# Side-chain preferences of a minibinder against Acinetobacter baumannii MsrA

The surface covered by this 79-residue minibinder lies mostly in the C-terminal part of its target, the peptide methionine sulfoxide reductase MsrA of Acinetobacter baumannii. Helices there expose aromatic, proline and leucine side chains, bordered by polar groups, the chain's tail and a short stretch from near its N-terminus. The binder meets this surface with its N-terminal loop, helix 1 and helix 3.

Target sequence: MQQALFGGGCFWCVEAVFLQIRGVEKVTSGYAGGHTTHPTYEQVCQGDTQHAEVVLIDFDEQQVTYSQLLDVFFATHDPTTLNRQGNDIGTQYRSVIYYFNEEQKQAAEHTIQTLKDDDLDIVTELSPAPTFYPAEDYHQNYYEKNPSQGYCNFAIPPKLLKLHSKFQHLMKN

Starting binder: HFEGLSKRMNGILAIMVSFAQKAQSSHGEVTDDFIKETLEIAKSKGYTDEVLMLSKKMVKEIDDKKIVETLKRVVEFLQ

Predicted complex (target, then binder):
Amino acid sequence: MQQALFGGGCFWCVEAVFLQIRGVEKVTSGYAGGHTTHPTYEQVCQGDTQHAEVVLIDFDEQQVTYSQLLDVFFATHDPTTLNRQGNDIGTQYRSVIYYFNEEQKQAAEHTIQTLKDDDLDIVTELSPAPTFYPAEDYHQNYYEKNPSQGYCNFAIPPKLLKLHSKFQHLMKN
Amino acid sequence: HFEGLSKRMNGILAIMVSFAQKAQSSHGEVTDDFIKETLEIAKSKGYTDEVLMLSKKMVKEIDDKKIVETLKRVVEFLQ
């Protein structure tokens, strides 16, 4: 069992994607990389904490590799827009990889370089993992807990269709 | 089946996956009959508005040319 820590816009969108992956045991939405301790959602939304919205992924490395999680990550958000994801503008929505060890750092560097070699202007931050602060309980599993919002939320279904079209071999179902 | 989604949203996405899988098939072209039959299932379940909305969005966001071409036809059938 290993951990991965990614930010790629609204953490509900990132959470929804990684919940579908075989070998991912838990996905926890939260905050990392900023200056304040124990931030609230409201404080992070003000845009002055420098925290990113992130997900902490507990995964079984015998079922899914960190490099496969990186491939999913980069395919399901826009890593080329500094401090924004689509219509979500702010440092809290930045593309970021927080690594826990040297092997993760090297895998992320390799994936980023491969994308840059394909002429993508990758702006993803790559940094050692800072303290992770879990979001409030009502932000966890938001999409599952709020099913009526699912059809009104345009961001999550397209990401899941992309996941299915490219990574069906990694999906639980 | 997508984990963490309602039964309704999984039903809607199953329709969308059917279009995508048919478009990616190496053995068949996506026929108008296939699209019509799949959309009749969507209509019978009350998914037509969501299928139209997602098809329009996916045309802009998916890189797979065959899926995009199929979803453009889906939009035409629904309009």

All structures and binding outcomes described here are computed, and none is measured. Each trial compares a variant with the reference, the best-ranked design up to that point, beginning with the starting binder. Mutations always refer to the binder.

## The N-terminal loop and the neighbouring helices

Following His1Gln, Gly4Asn and Gln24Leu in trial 1, the binder is predicted to bind much more weakly. In the reference loop, the backbone of His1 hydrogen-bonds to target Asn173 and that of Gly4 to the backbone of target Glu144, while Gln24 in helix 1 grazes target Ser165. The variant cannot be placed reliably on the target. A side chain at position 4 may disturb a backbone shape that glycine permits, but the mutations are not separated.

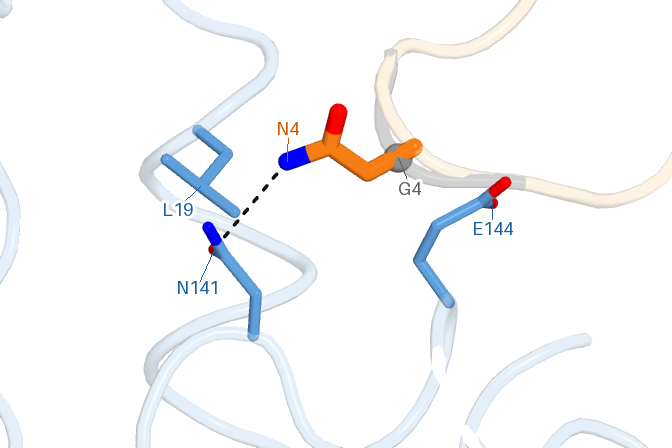
Gly4Asn near target Leu19, Asn141 and Glu144, with the old side chain in gray, the new one in orange and target residues in blue. Only one of the repeated predictions is pictured each time, with dashes for its possible hydrogen bonds; the discussion ignores those that don't recur across predictions.

After Leu54Met and Lys57Tyr in trial 2, the binder is expected to bind far more loosely. In helix 3, Tyr57 still rests against target Phe154 and Pro158, as lysine does. Met54, however, only brushes target Pro157, whereas leucine covers both Pro157 and Pro158. Binder Met9 and Leu13 also leave that Pro157, although Met58 reaches it, which suggests that the helices sit differently over the proline pair.

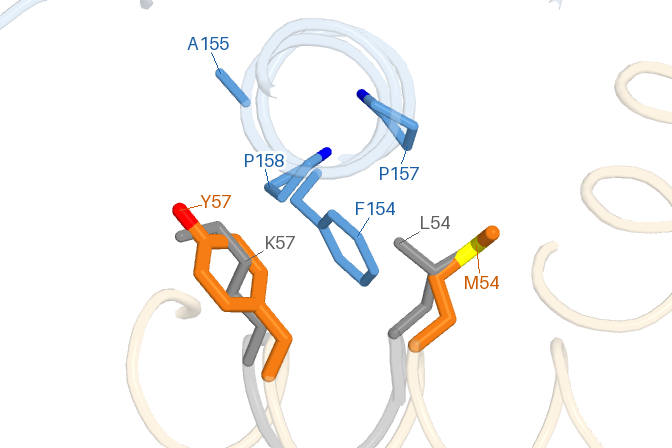
Leu54Met and Lys57Tyr beside target Phe154, Pro157 and Pro158.

With Glu50Asp in place in trial 3, predicted binding stays about level. Glu50, in helix 3, has no lasting contact with the target, while the shorter aspartate lies against target Phe154. An acidic group probably gains little from touching an aromatic ring, and the mutation is not retained.

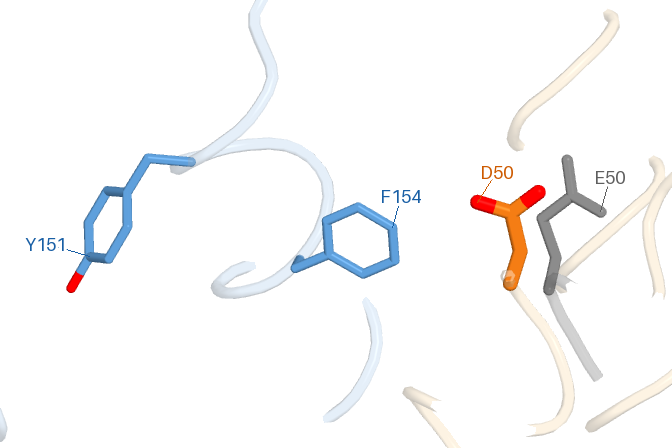
Glu50Asp beside target Tyr151 and Phe154.

The Val17Asn variant of trial 4, set against the reference, is modelled as a much weaker binder. Both side chains reach from helix 1 to target His164. Elsewhere, binder Met9 gains target Tyr143 and His1 loses its hydrogen bond. The likely cost is chemical: a polar amide replaces a hydrophobic group at the interface without forming a compensating hydrogen bond to the target.

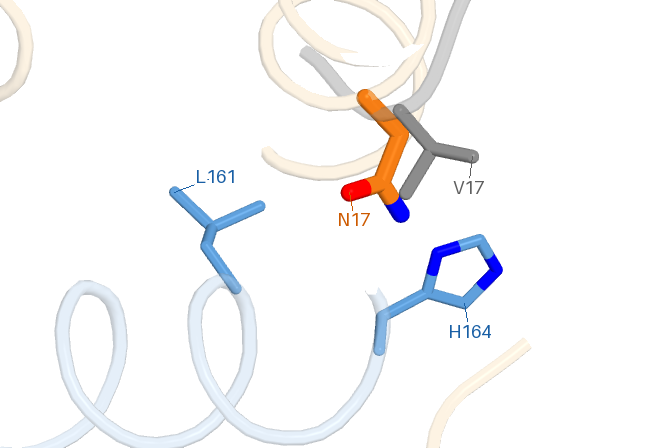
Val17Asn beside target Leu161 and His164.

Engineered into the reference in trial 5, Phe2Met and Glu3Leu greatly loosen predicted binding. Phe2 normally nestles among target Gln20, Leu160, His164 and Met171, while Glu3 forms a salt bridge with target Lys172 and bonds through its backbone to target Gln20. No dependable binding mode emerges for the variant. Flexible methionine may fill the aromatic ring's site poorly, though the change at position 3 could contribute.

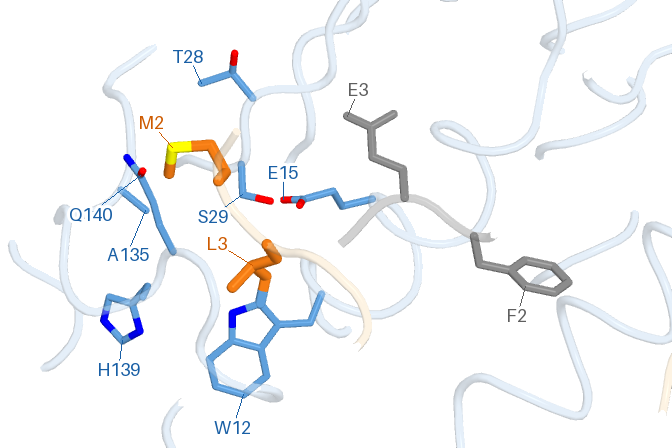
Phe2Met and Glu3Leu, with the old binder laid onto the new pose, near target Trp12, Glu15 and His139.

Relative to the reference, His1Gln and Met53Glu in trial 6 give a roughly equivalent predicted binder. Gln1 only skims target Asn173, so the hydrogen bond made there by His1 appears dispensable. In helix 3, glutamate keeps methionine's contact with target Phe154, suggesting a position exposed enough to tolerate charge. Neither mutation is kept.

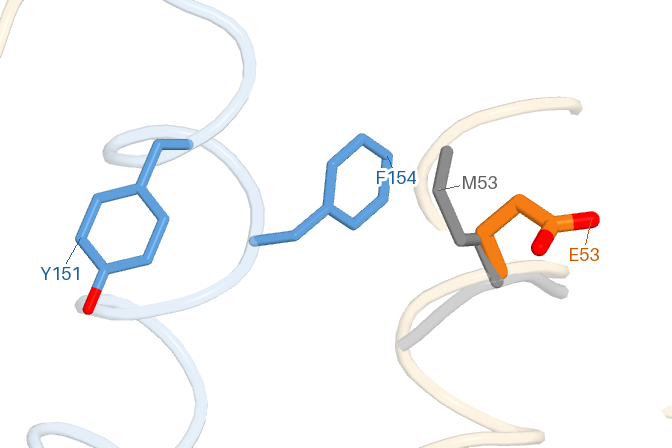
Met53Glu beside target Tyr151 and Phe154.

## Helices 1 and 3 around the target's proline pair

Following Met9Lys, Val17Met and Leu54Tyr in trial 7, the binder is computed to bind far more weakly. In the reference, Met9 and Leu54 converge on target Pro157, and Val17 meets target His164. The variant's placement is too uncertain to interpret. A charge and a bulky ring could each disrupt the nonpolar packing around the proline, but no single mutation can be blamed.

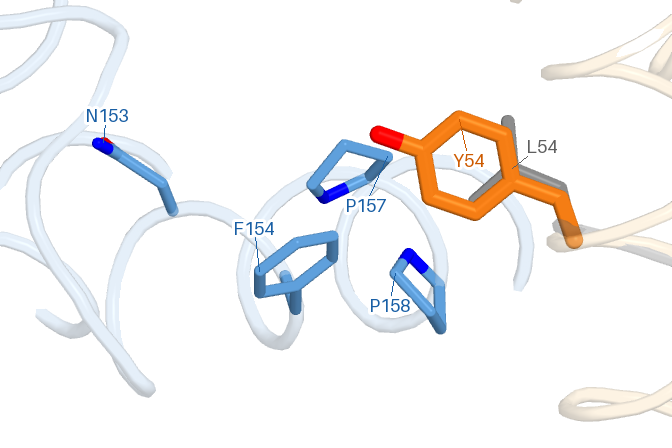
Leu54Tyr beside target Asn153, Phe154, Pro157 and Pro158.

After Lys57Arg in trial 8, the binder is predicted to bind much more tightly. Lysine lies along target Phe154 and Pro158, whereas arginine keeps the proline contact and hydrogen-bonds to the backbone of Phe154. Its longer side chain plausibly brings a guanidinium donor within reach of the carbonyl while its aliphatic stem stays packed. This variant becomes the reference.

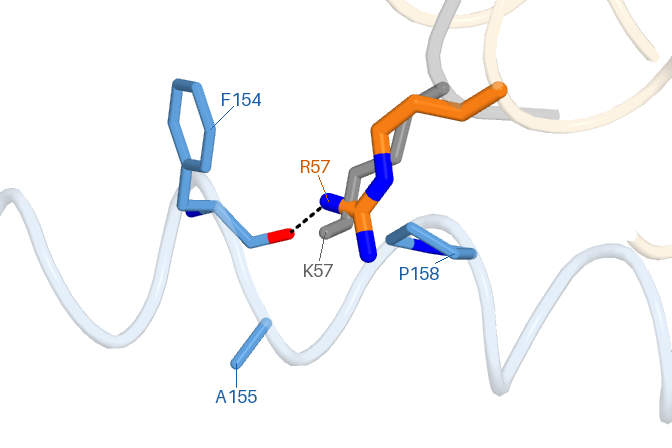
Lys57Arg beside target Phe154, Ala155 and Pro158.

With Met58Phe in place in trial 9, modelled binding falls sharply. Met58, in helix 3, fits against target Pro158 and Leu161, but the variant finds no well-defined position on the target. Both residues are hydrophobic, so shape is the probable explanation: a rigid ring may not fit where a flexible chain does.

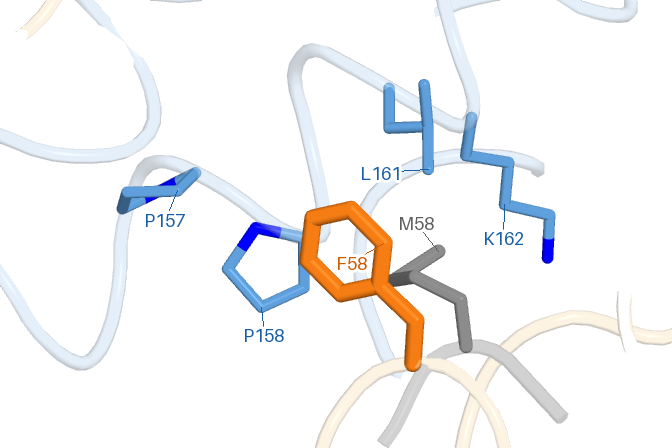
Met58Phe beside target Pro157, Pro158, Leu161 and Lys162.

The variant carrying Met9Gln, Val17Met and Arg57Glu in trial 10 is predicted to be a far weaker binder than the reference. Met9 contacts target Asn153 and Pro157, whereas Gln9 leaves that proline, lies against target Tyr143 and Pro147, and hydrogen-bonds to Asn153 and the Pro147 backbone. Met17 adds contact with target Leu161. Glu57, however, cannot donate arginine's hydrogen bond and leaves target Pro158, and binder Glu61 loses a salt bridge to target Lys162. The losses apparently outweigh the new contacts, although each mutation's share is unknown.

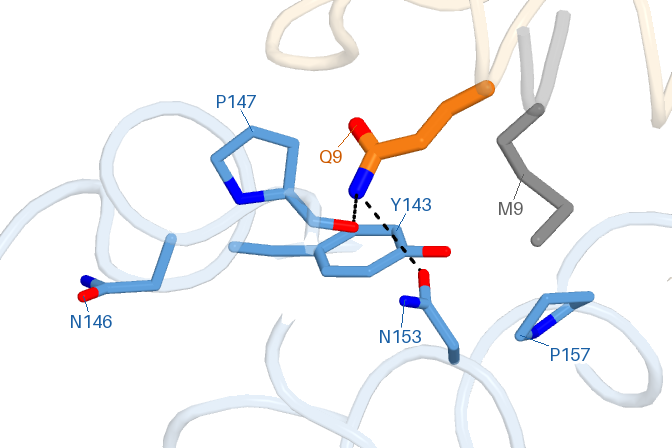
Met9Gln beside target Tyr143, Pro147, Asn153 and Pro157.

## The N-terminal loop and the length of helix 1

Introduced into the reference in trial 11, Glu3Lys and Met9Lys markedly loosen computed binding. Beforehand, the Glu3 backbone bonds to target Gln20 and Met9 rests on target Asn153 and Pro157; afterwards, no trustworthy arrangement is found. Lys3 may be repelled by nearby target Lys172, and Lys9 may put a charge where nonpolar packing is preferred, consistent with trial 7.

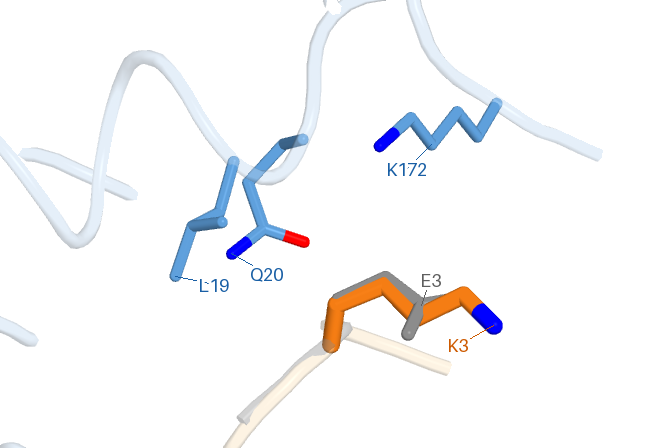
Glu3Lys beside target Leu19, Gln20 and Lys172.

Relative to the reference, Glu3Ile and Ser6Pro in trial 12 make a better predicted binder. Ile3 keeps the backbone bond to target Gln20 and adds packing against target Lys172. Where serine scarcely reaches target Pro147, Pro6 sits against both that residue and target Tyr143. Added nonpolar contact and a stiffer loop could each help, and the mutations are carried forward together.

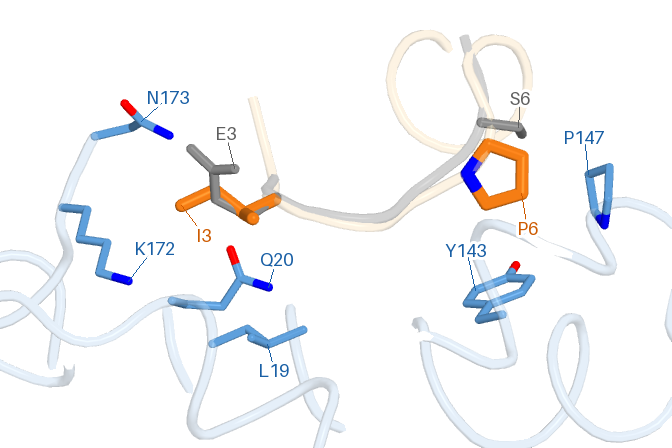
Glu3Ile and Ser6Pro beside target Gln20, Tyr143, Pro147 and Lys172.

Following Phe2Gln and Pro6Met in trial 13, the binder is expected to bind much more weakly. The mutations remove the aromatic ring lodged against target Leu160 and Met171 and the proline lying on target Tyr143 and Pro147. The resulting complex is uncertain. As in trial 5, the outcome fits an anchoring role for Phe2 without isolating it.

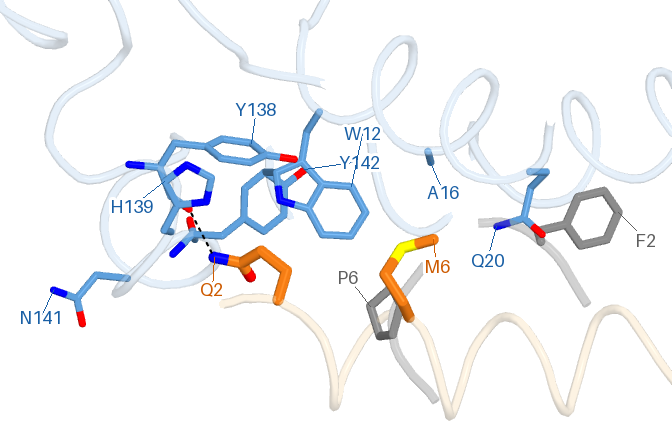
Phe2Gln and Pro6Met, with the old binder laid onto the new pose, near target Trp12, Gln20, Tyr138 and Tyr142.

After Leu5Val, Ala20Ile and Thr31Ser in trial 14, the binder is modelled as binding slightly more tightly. The smaller Val5 keeps target Tyr143 but gives up target Leu160. In helix 1, Ile20 reaches target Leu161 and Ser165, where alanine makes no consistent contact. Loop position 31 has no steady target partner in either design, and binder Glu61 loses its salt bridge. The new helix packing may narrowly offset the losses, and all three mutations enter the reference.

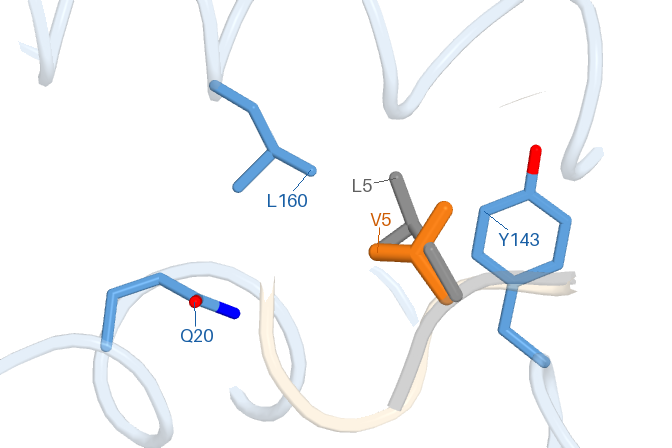
Leu5Val beside target Gln20, Tyr143 and Leu160.

## The interface near the target's C-terminus and Gln20

With Gln21Asp, Gly28Glu and Thr38Lys in place in trial 15, predicted binding remains roughly level. Gln21, in helix 1, leans on target His164, while Asp21 hydrogen-bonds to target His164 and Gln168. Binder positions 28, in a loop, and 38, in helix 2, make no persistent target contact before or after. The new bonds may merely replace bonds to water, and the reference is unchanged.

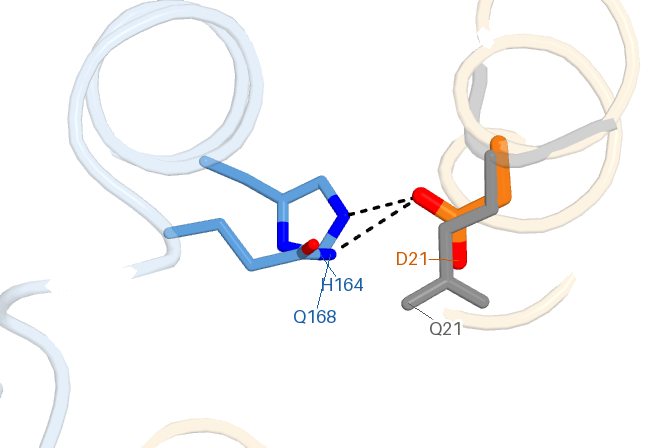
Gln21Asp beside target His164 and Gln168.

The Ile3Ser variant of trial 16, set against the reference, is computed to be an approximately equivalent binder. Serine trades contact with target Lys172 for target Leu19 and preserves the backbone bond to target Gln20. Binder Pro6 gains target Glu144, while Phe2 loses target His164. Position 3 therefore seems not to require a hydrophobic side chain, although the reference keeps isoleucine.

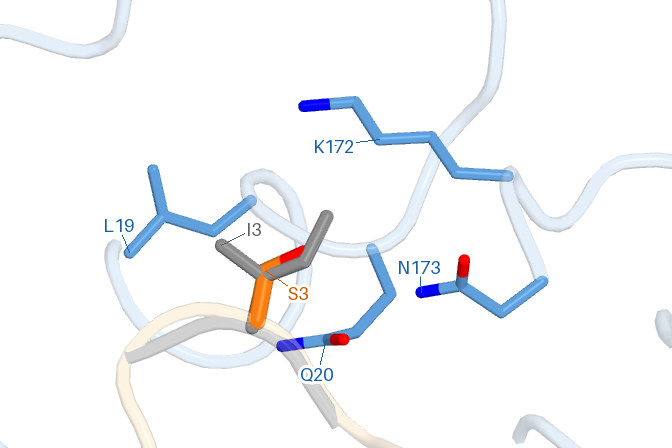
Ile3Ser beside target Leu19, Gln20, Lys172 and Asn173.

Built into the reference in trial 17, His1Tyr, Ile3Asn and Leu13Ile loosen predicted binding. Tyr1 keeps the backbone bond to target Asn173, and Ile13, like leucine, touches target Pro157 and Leu161. Asn3 leaves target Lys172 but keeps the bond to target Gln20 and adds another to the backbone of target Leu19. Phe2 again loses target His164, a change tolerated in trial 16, so the contacts do not clearly explain the decline.

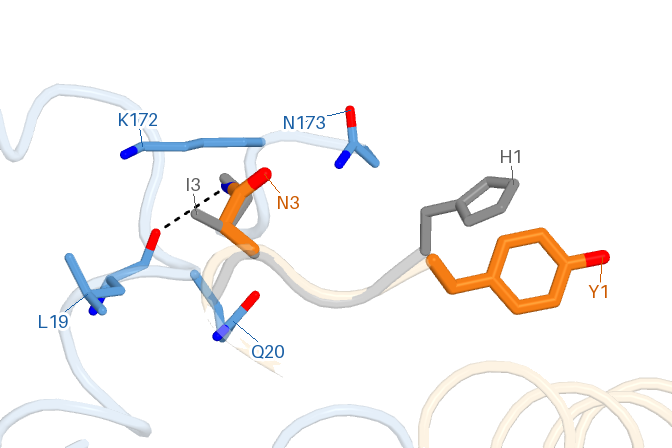
His1Tyr and Ile3Asn beside target Leu19, Gln20, Lys172 and Asn173.

Relative to the reference, Gln21Asp, Ile62Leu and Ile67Val in trial 18 yield a binder of about the same predicted strength. Asp21 again replaces packing on target His164 with a hydrogen bond. Both isoleucines only graze target Ser165; after mutation, Leu62 in a loop meets target Lys162, and Val67 in helix 4 has no stable target contact. These peripheral exchanges appear to offer little and are not retained.

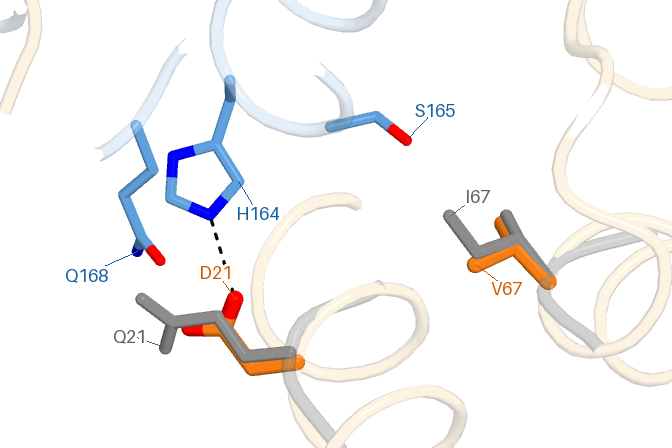
Gln21Asp and Ile67Val beside target His164, Ser165 and Gln168.

## The interface as a whole

The best-ranked design is that of trial 14, which carries Glu3Ile, Leu5Val, Ser6Pro, Ala20Ile, Thr31Ser and Lys57Arg. It is predicted to bind far better than the starting binder, and its interface is modelled with confidence.

Final binder: HFIGVPKRMNGILAIMVSFIQKAQSSHGEVSDDFIKETLEIAKSKGYTDEVLMLSKRMVKEIDDKKIVETLKRVVEFLQ

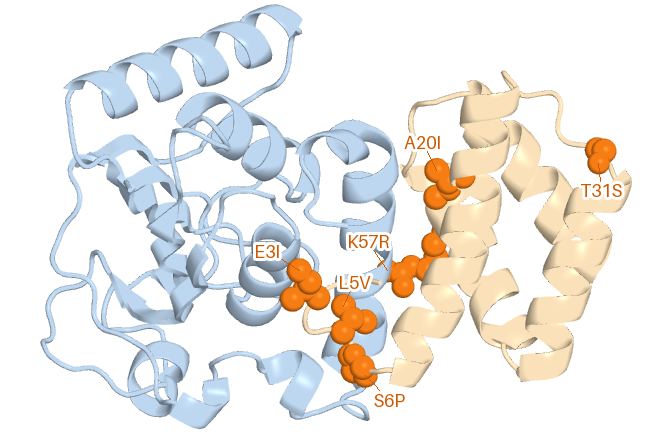
The final complex, with the target in pale blue, the binder in pale orange and side chains that differ from the start as orange spheres.

On helix 3, the predictions favor arginine at position 57, bonded to the backbone of target Phe154; this is the only gain traced to a single mutation. Beside it they favor aliphatic Leu54 and Met58 over target Pro157, Pro158 and Leu161. Helix 1 is best served by a nonpolar face of Met9, Leu13, Met16, Val17 and Ile20, running from target Pro157 to Ser165, although Met16 is never varied. In the loop, the favored arrangement has aromatic Phe2, backbone hydrogen bonds from position 3 and Gly4, and compact Val5 and Pro6 against target Tyr143. Binder positions 3, 21, 50 and 53 accept some polar substitutions without predicted benefit.

The clearest things to avoid are asparagine at binder position 17 and phenylalanine at 58. On the less direct evidence of combined mutations, the predictions also disfavor replacing Phe2, Gly4 or Leu54, placing lysine or glutamine at position 9, and placing tyrosine or glutamate at 57.